Side-chain replacements in a minibinder for a HIT family protein

The target is a HIT family protein: MNNILFTCGYLDIKTIRHWEGDIMIKQNCLFCNVANGSMDSSTIFENSEFKVVLDPYPAAKGHTLIIPKEHIENIYELDTESASRLFALATHIAKVLKNMYNCDGLNILQNNGKAAGQTVFHFHMHLIPRYDNDDVNIKWETIKIEKDELDSIAREISRKL

Our starting minibinder is: RLEELLAMLDDDSKKMLHYMVGRYFDGSPDPGVKEEARRKFRASMAKFFPEFSDDDLSILFDYFASQ

A model of the two together, with the target as the first chain:
Amino acid sequence: MNNILFTCGYLDIKTIRHWEGDIMIKQNCLFCNVANGSMDSSTIFENSEFKVVLDPYPAAKGHTLIIPKEHIENIYELDTESASRLFALATHIAKVLKNMYNCDGLNILQNNGKAAGQTVFHFHMHLIPRYDNDDVNIKWETIKIEKDELDSIAREISRKL
Amino acid sequence: RLEELLAMLDDDSKKMLHYMVGRYFDGSPDPGVKEEARRKFRASMAKFFPEFSDDDLSILFDYFASQ
């Protein structure tokens, strides 16, 4: 598909999605440009589908990003087969990080939407090594929900699967 | 000028610029280290922002380095 057809007649071609071979990209997207090599990165691993890089603003030493090469904004756009390969890759990277840093824990985070903290709208999975008493702040306050309401919520969600 | 430059940028472009500052600059107080990082940043970002001068890119570098 010729990307000229997708950019013709638009005033801001940097925001137009287009094809590079079989991969949908967005020219002004940070993670499209990191994944396709247009922007420099500290790359750990790369295949035809994913790029694995260090975060240049890490929450902890070894803070890693797994980035699909296709411009997929969030979990709702990610197909199940890609999700399976993504998580298989994540398990391998996590084991390497644990062995290398001897960390006390590891967070895997993937944010969907501004309210959940997503600031770059290209799907990316964080792997963050954790240590006892570290300064990484991933916490939330709990809310009260009565048991009968909790069971009702579970039935409602289950019915819509 | 900083205000004008920031007004010309969408959020995606700000993320690209901020990322590349972090790629080249570790926050060192050494002015020579900072100047070398600024130079690398300008060389890297020029192709994405042909509308900006080297001075403009230096202003943006200093801004994002302080964030």
């Amino acid at each position: 598909m010729n990307n000229i057809l997708f950019t013709c007649g638009y005033l801001d071609i940097k925001t137009i999605r287009h094809w590079e071979g079989d991969i949908m990209i967005k020219q002004n997207c940070l993670f499209c440009n990191v994944a396709n090599g247009s922007m420099d990165s500290s790359t750990i691993f790369e295949n035809s589908e994913f790029k694995v890089v260090l975060d240049p603003y890490p929450a902890a030493k070894g803070h890693t990003l797994i980035i699909p090469k296709e411009h997929i904004e969030n979990i709702y756009e990610l197909d199940t087969e890609s999700a399976s390969r993504l998580f298989a890759l994540a398990t391998h990277i996590a084991k390497v990080l644990k062995n290398m840093y001897n960390c006390d824990g590891l967070n895997i985070l993937q944010n969907n939407g501004k309210a959940a903290g997503q600031t770059v709208f290209h799907f990316h999975m964080h792997l963050i090594p954790r240590y006892d008493n570290d300064d990484v702040n991933i916490k939330w306050e709990t809310i009260k929900i009565e048991k009968d309401e909790l069971d009702s919520i579970a039935r409602e969600i289950s019915r819509k699967l | 000028r900083l205000e004008e430059l920031l007004a010309m940028l969408d959020d995606d472009s700000k993320k690209m610029l901020h990322y590349m500052v972090g790629r080249y600059f570790d926050g060192s107080p050494d002015p020579g280290v900072k100047e070398e990082a600024r130079r690398k940043f300008r060389a890297s970002m020029a192709k994405f922002f042909p509308e900006f001068s080297d001075d403009d890119l230096s202003i943006l570098f200093d801004y994002f380095a302080s964030q």

Every structure and binding effect here is predicted by computation rather than measured in a laboratory.

We begin with aspartate in place of the binder's Val21, a second-helix residue that only grazes the target's Tyr57. All told, this variant is predicted to bind no differently. Aspartate stays just as peripheral, which may be why, and the starting design remains our baseline.

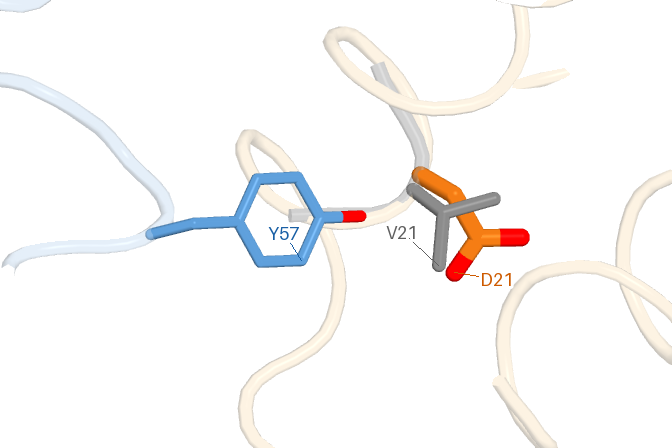
Aspartate in place of Val21 near the target's Tyr57, with the old side chain gray, the new one orange and the target blue. These views use one predicted model apiece and draw its polar contacts as dashes; the text counts only contacts that most of the models share.

Next come tryptophan in place of Tyr19 and glutamine in place of Met20. Both old residues touch the target's Met39, and the tyrosine also meets Leu30, Val34 and Pro56 and hydrogen-bonds to the Asp40 backbone. Predicted binding strength is higher than for the baseline. Glutamine stays against Met39, while tryptophan extends to the target's Phe31, Val53 and Leu65. Filling this hydrophobic pocket may outweigh two salt bridges lost elsewhere, though we cannot credit either replacement alone. Both carry forward.

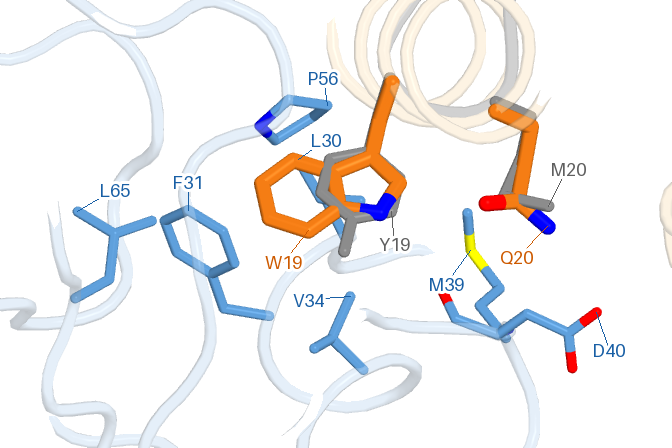
Tryptophan in place of Tyr19 and glutamine in place of Met20, with target residues including Leu30, Phe31, Met39 and Leu65.

Now we put threonine in place of Asp12, which rests against the target's Asn28, and serine in place of third-helix Lys47, which hydrogen-bonds to its Ser38 backbone. For predicted binding, the pair is harmful. Threonine adds a bond to the Asn28 backbone, but serine seems too short to reach the target, perhaps the greater loss.

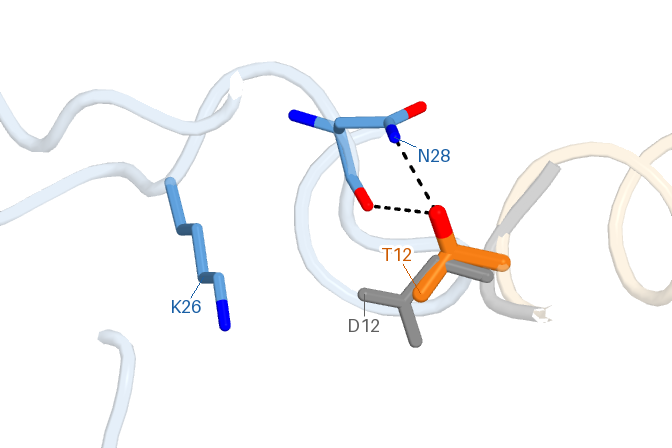
Threonine in place of Asp12, near the target's Lys26 and Asn28.

Consider valine in place of Arg23, a second-helix residue lying against the target's Asp40 and Ser41. In terms of computed binding, this is an improvement over the baseline. Valine touches Asp40 and Pro56, and the binder's Met45 now meets the target's Met39. A compact nonpolar group probably suits the proline at the pocket's edge. Val23 joins the baseline.

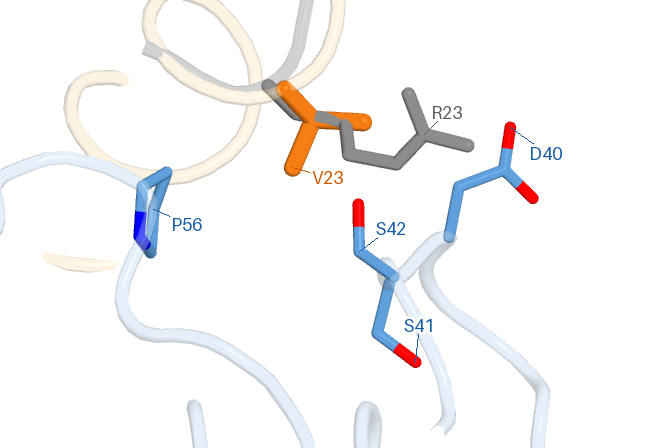
Valine in place of Arg23, with the target's Asp40, Ser41, Ser42 and Pro56.

Earlier in that helix, we try histidine in place of Lys15, which touches the target's Thr119 and Val120, and valine in place of Met16, which touches its Asn28, Leu30 and Met39. With these built in, the target is expected to find the binder a far looser partner. Histidine gains contacts, but valine misses Asn28, and the binder's Asp10, Val23 and Met45 each lose an interaction. Losing methionine's reach is a plausible cause, though it isn't tested alone.

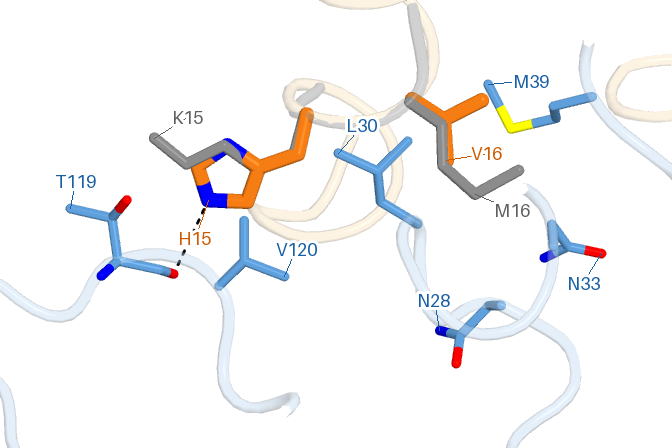
Histidine in place of Lys15 and valine in place of Met16, near the target's Asn28, Leu30, Met39, Thr119 and Val120.

The next design has phenylalanine in place of His18, which leans on the target's Tyr57 and makes both side-chain and backbone hydrogen bonds with it. This seems to leave predicted affinity intact. Packing and the backbone bond survive, suggesting that the side-chain bond is dispensable. The baseline keeps histidine.

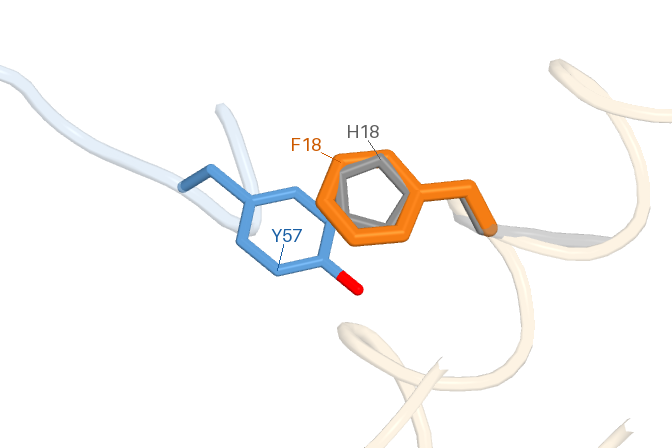
Phenylalanine in place of His18, beside the target's Tyr57.

What about arginine in place of that same His18, with methionine in place of Gln20, a neighbor of the target's Met39? All told, the modelled variant binds about as strongly as the baseline. Arginine keeps the packing and backbone bond with Tyr57, and methionine touches the target's Met39 and Asp40. Both positions appear tolerant, and we adopt neither change.

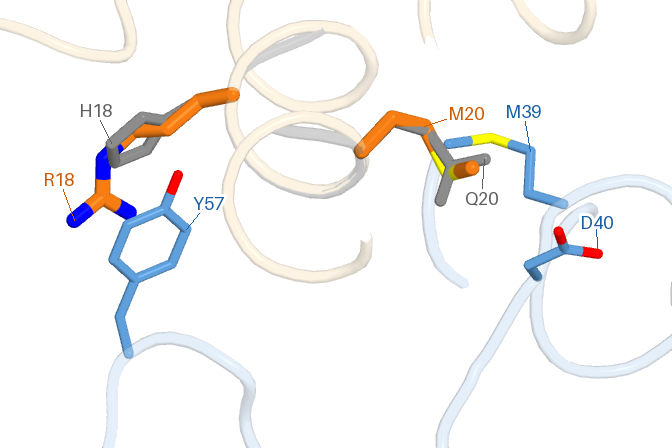
Arginine in place of His18 and methionine in place of Gln20, with the target's Met39, Asp40 and Tyr57.

Now take methionine in place of Val21, at the fringe of the target's Tyr57, and glutamate in place of Gly22, which has a backbone hydrogen bond with that tyrosine. Computed binding strength is lower than for the baseline. Methionine finds no lasting contact. Glutamate lies against the target's Pro56 and Tyr57, but the backbone bond goes, and the binder's His18 loses Tyr57 altogether. A side chain at position 22 may obstruct a close approach.

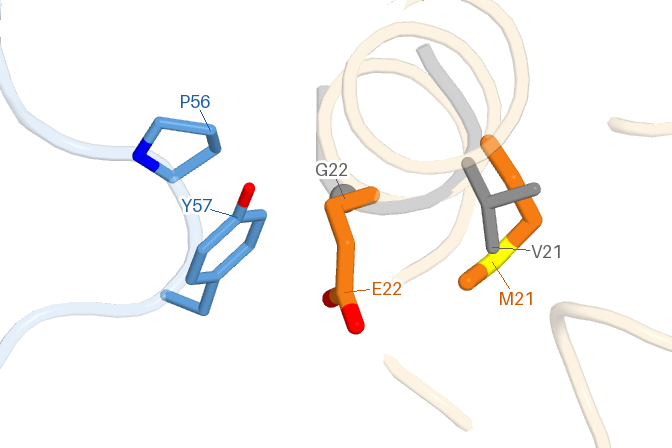
Methionine in place of Val21 and glutamate in place of Gly22, near the target's Pro56 and Tyr57.

We turn to valine in place of Trp19, the ring that occupies the target's hydrophobic pocket. For predicted binding, this is very harmful. No reliable bound arrangement emerges, so we have no new contacts to read, but valine is presumably much too small for the space.

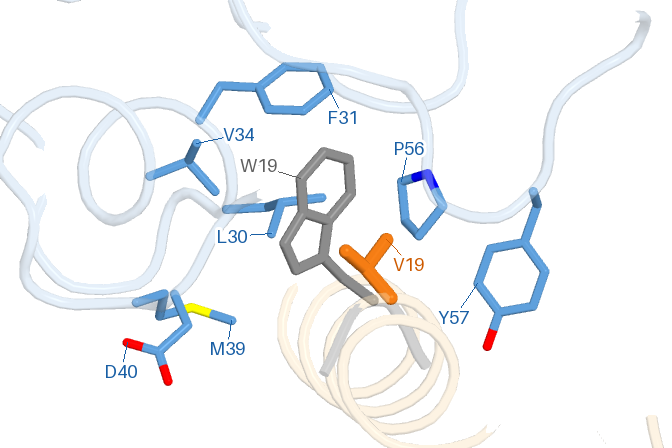
Valine in place of Trp19, overlaid on the earlier pose among target residues including Leu30, Phe31, Val34 and Met39.

Next are methionine in place of Lys15, by the target's Thr119 and Val120, and tryptophan in place of Phe48. This third-helix phenylalanine sits against the target's Asn33, Ser38 and Met39, with a backbone hydrogen bond to Lys14. In terms of modelled binding, the pair is a step backward. Both new residues keep those contacts, while the hydrogen bond to the target's Asn28 passes from binder Asp10 to Asp12, and binder Tyr24 stops packing against target Asp40. The larger ring may nudge the interface, but the contacts don't settle the cause.

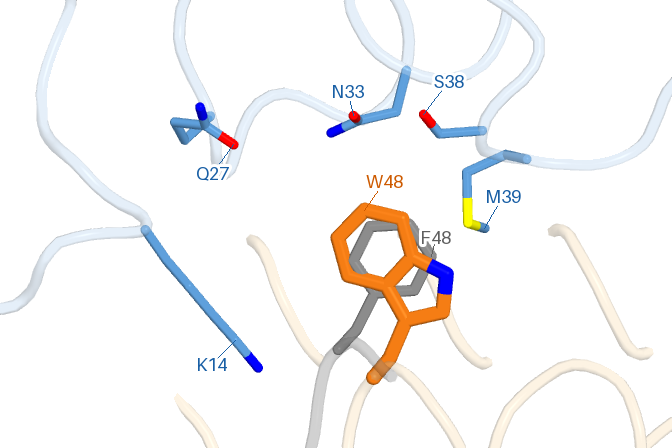
Tryptophan in place of Phe48, near the target's Lys14, Asn33, Ser38 and Met39.

At the same site, we try tyrosine in place of Phe48 alone. If it is engineered in, the target is predicted to find a looser partner. Tyrosine still touches the target's Asn33 and Met39 and hydrogen-bonds to the Ser38 backbone, but the bond to Lys14 disappears. The site may have little room for anything beyond phenylalanine.

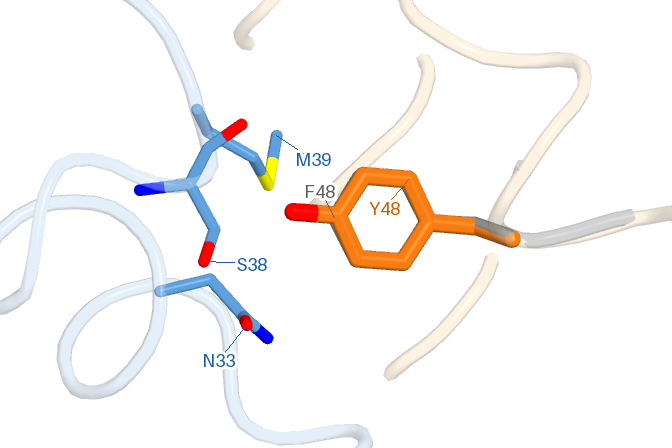
Tyrosine in place of Phe48, with the target's Asn33, Ser38 and Met39.

Now we put leucine in place of Lys15, opposite the target loop carrying Thr119 and Val120. This seems to leave computed affinity unchanged. Leucine only brushes those residues and the target's Leu30, so lysine's packing probably contributes little.

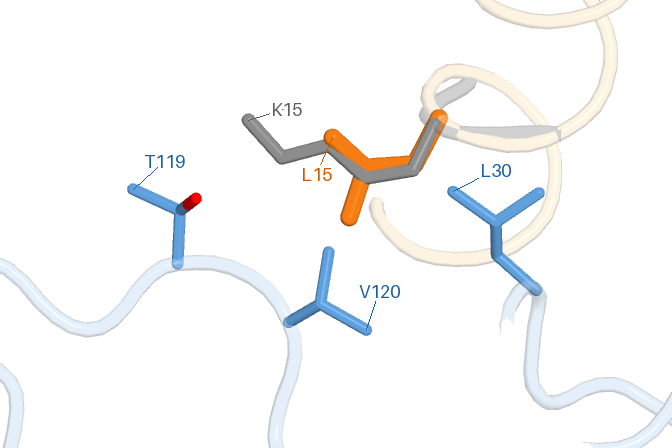
Leucine in place of Lys15, near the target's Leu30, Thr119 and Val120.

Glutamate in place of Lys15 reverses the charge facing that loop. All told, this variant is expected to bind no differently. Glutamate retains only the target's Val120, which suggests that neither positive charge nor contact with Thr119 is required. Lysine stays in the baseline.

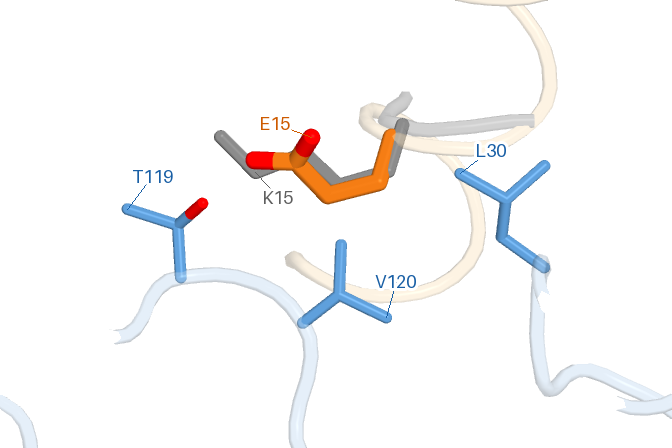
Glutamate in place of Lys15, near the target's Leu30, Thr119 and Val120.

Next is asparagine in place of Gly22, the glycine bonded to the target's Tyr57. Predicted binding strength is far lower than for the baseline. Asparagine presses against the target's Pro56 and Tyr57, and binder positions 18 and 22 both lose their hydrogen bonds to the tyrosine. As with glutamate here, the likely problem is crowding where glycine leaves space.

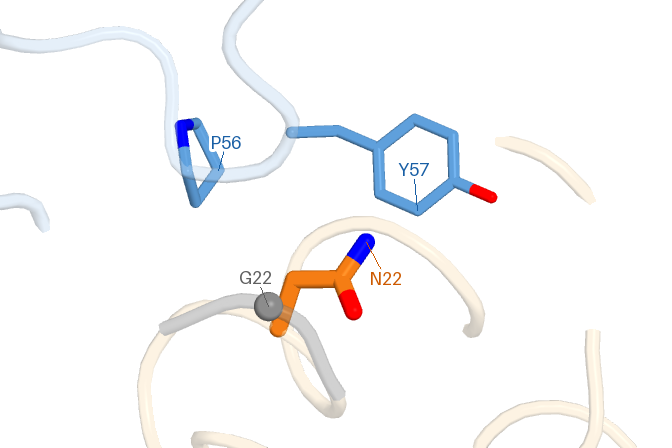
Asparagine in place of Gly22, beside the target's Pro56 and Tyr57.

Another design combines tyrosine in place of Trp19, in the pocket, with aspartate in place of Glu36, a third-helix residue without a stable target contact. For modelled binding, the pair is inconsequential, and the baseline stands. Tyrosine reaches only the target's Leu30, Val34 and Pro56. An aromatic ring may therefore be enough, which cautions us against crediting the earlier gain to tryptophan alone.

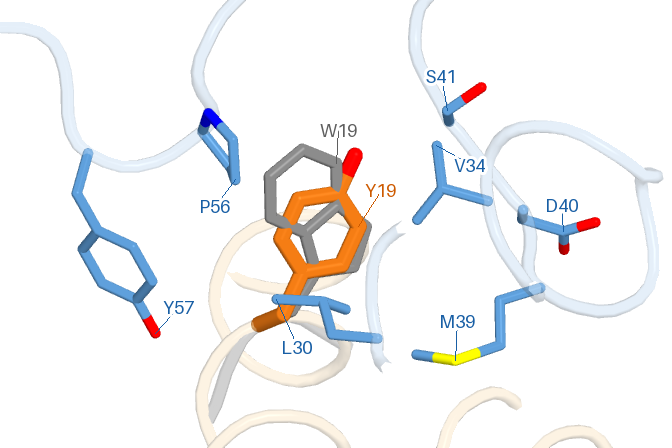
Tyrosine in place of Trp19, with target residues including Leu30, Val34, Met39 and Pro56.

Now consider histidine in place of Asp10, a loop residue that hydrogen-bonds to the target's Asn28, and serine in place of Lys15, by its Thr119 and Val120. In terms of predicted binding, this is a step down from the baseline. Histidine makes no lasting contact, and serine touches the target's Leu30 instead. Since position 15 tolerates other replacements, the lost Asn28 bond is the likelier cause.

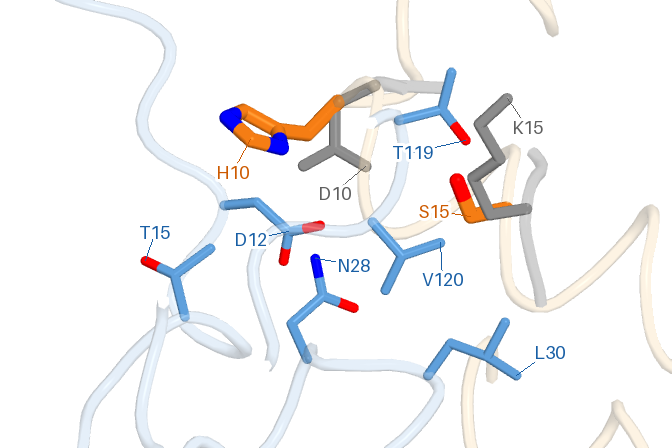
Histidine in place of Asp10 and serine in place of Lys15, near the target's Asn28, Leu30, Thr119 and Val120.

We also try alanine in place of that Asp10, with alanine in place of Phe49, a loop residue that skims the target's Lys14. With both built in, the target is expected to find a looser partner. Neither alanine holds a contact, and the binder shifts. Its Gln20 gains a hydrogen bond to target Asp40, but its Asp12 loses a salt bridge to target Lys26, and its Lys15 leaves the Thr119 loop. Either original residue might help position the binder.

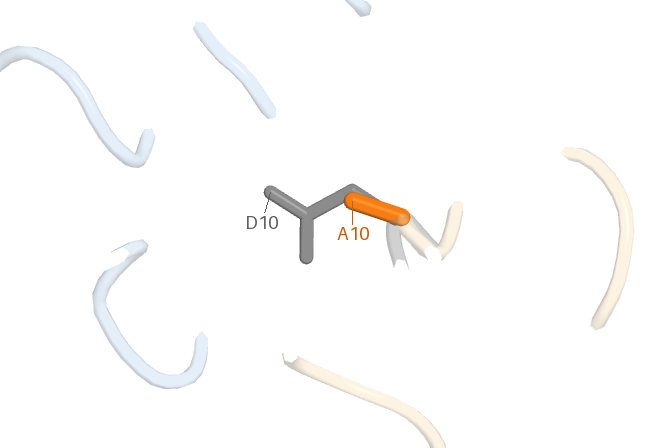
Alanine in place of Asp10, with the old binder overlaid on the new pose and no target residue near enough to draw.

Then comes tyrosine in place of Val21, which scarcely meets the target's Tyr57. This seems to diminish predicted affinity sharply, and the model finds no dependable placement for the binder. Valine's slight contact doesn't explain that. Since aspartate is tolerated, the ring's bulk may disturb the binder's fold or its approach.

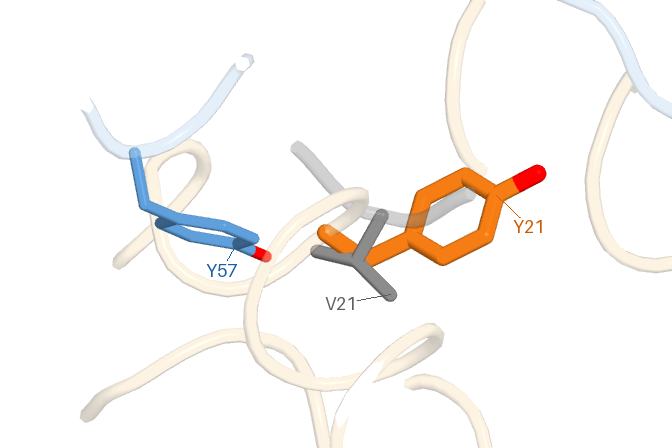
Tyrosine in place of Val21, overlaid on the earlier pose near the target's Tyr57.

Now take arginine in place of Gln20, against the target's Met39, and tyrosine in place of Phe49, at the edge of its Lys14. All told, this variant is predicted to bind far more weakly. Its bound structure is too uncertain to explain the loss or assign it to either replacement.

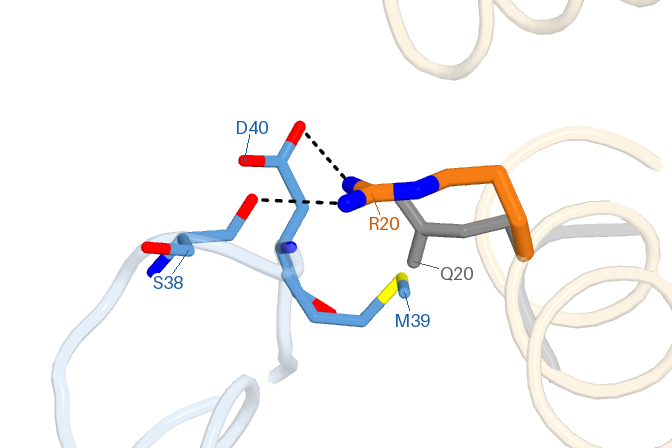
Arginine in place of Gln20, near the target's Ser38, Met39 and Asp40.

The best design overall carries tryptophan in place of Tyr19, glutamine in place of Met20 and valine in place of Arg23. It is predicted to bind far better than the start, with a confidently modelled interface.

Its sequence is: RLEELLAMLDDDSKKMLHWQVGVYFDGSPDPGVKEEARRKFRASMAKFFPEFSDDDLSILFDYFASQ

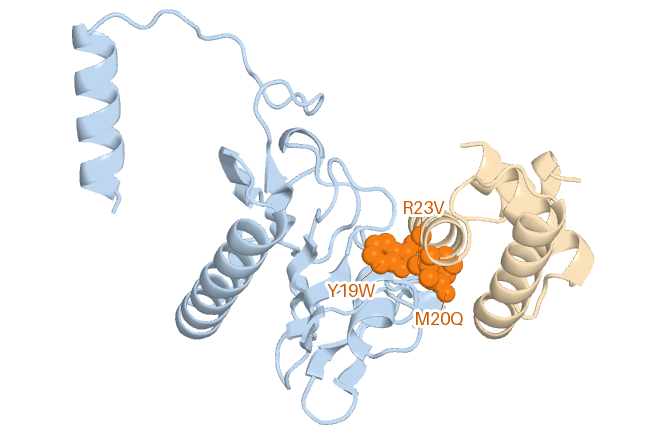
The final complex, with the target pale blue, the binder pale orange and the side chains that differ from the start as orange spheres.

So what does this target want? On the binder's second helix, the predictions favor tryptophan or tyrosine at 19 for the hydrophobic pocket, glycine at 22 beside the target's Tyr57, and valine over arginine at 23. On the third helix, they favor phenylalanine at 48. Paired replacements suggest, less firmly, keeping the binder's Met16 for packing, Asp10 and Lys47 for hydrogen bonds, and Phe49. Positions 15 and 18, and to some degree 20, accept varied chemistry. The predictions argue against a small residue at 19, a bulky ring at 21, an added side chain at 22 and a larger aromatic group at 48.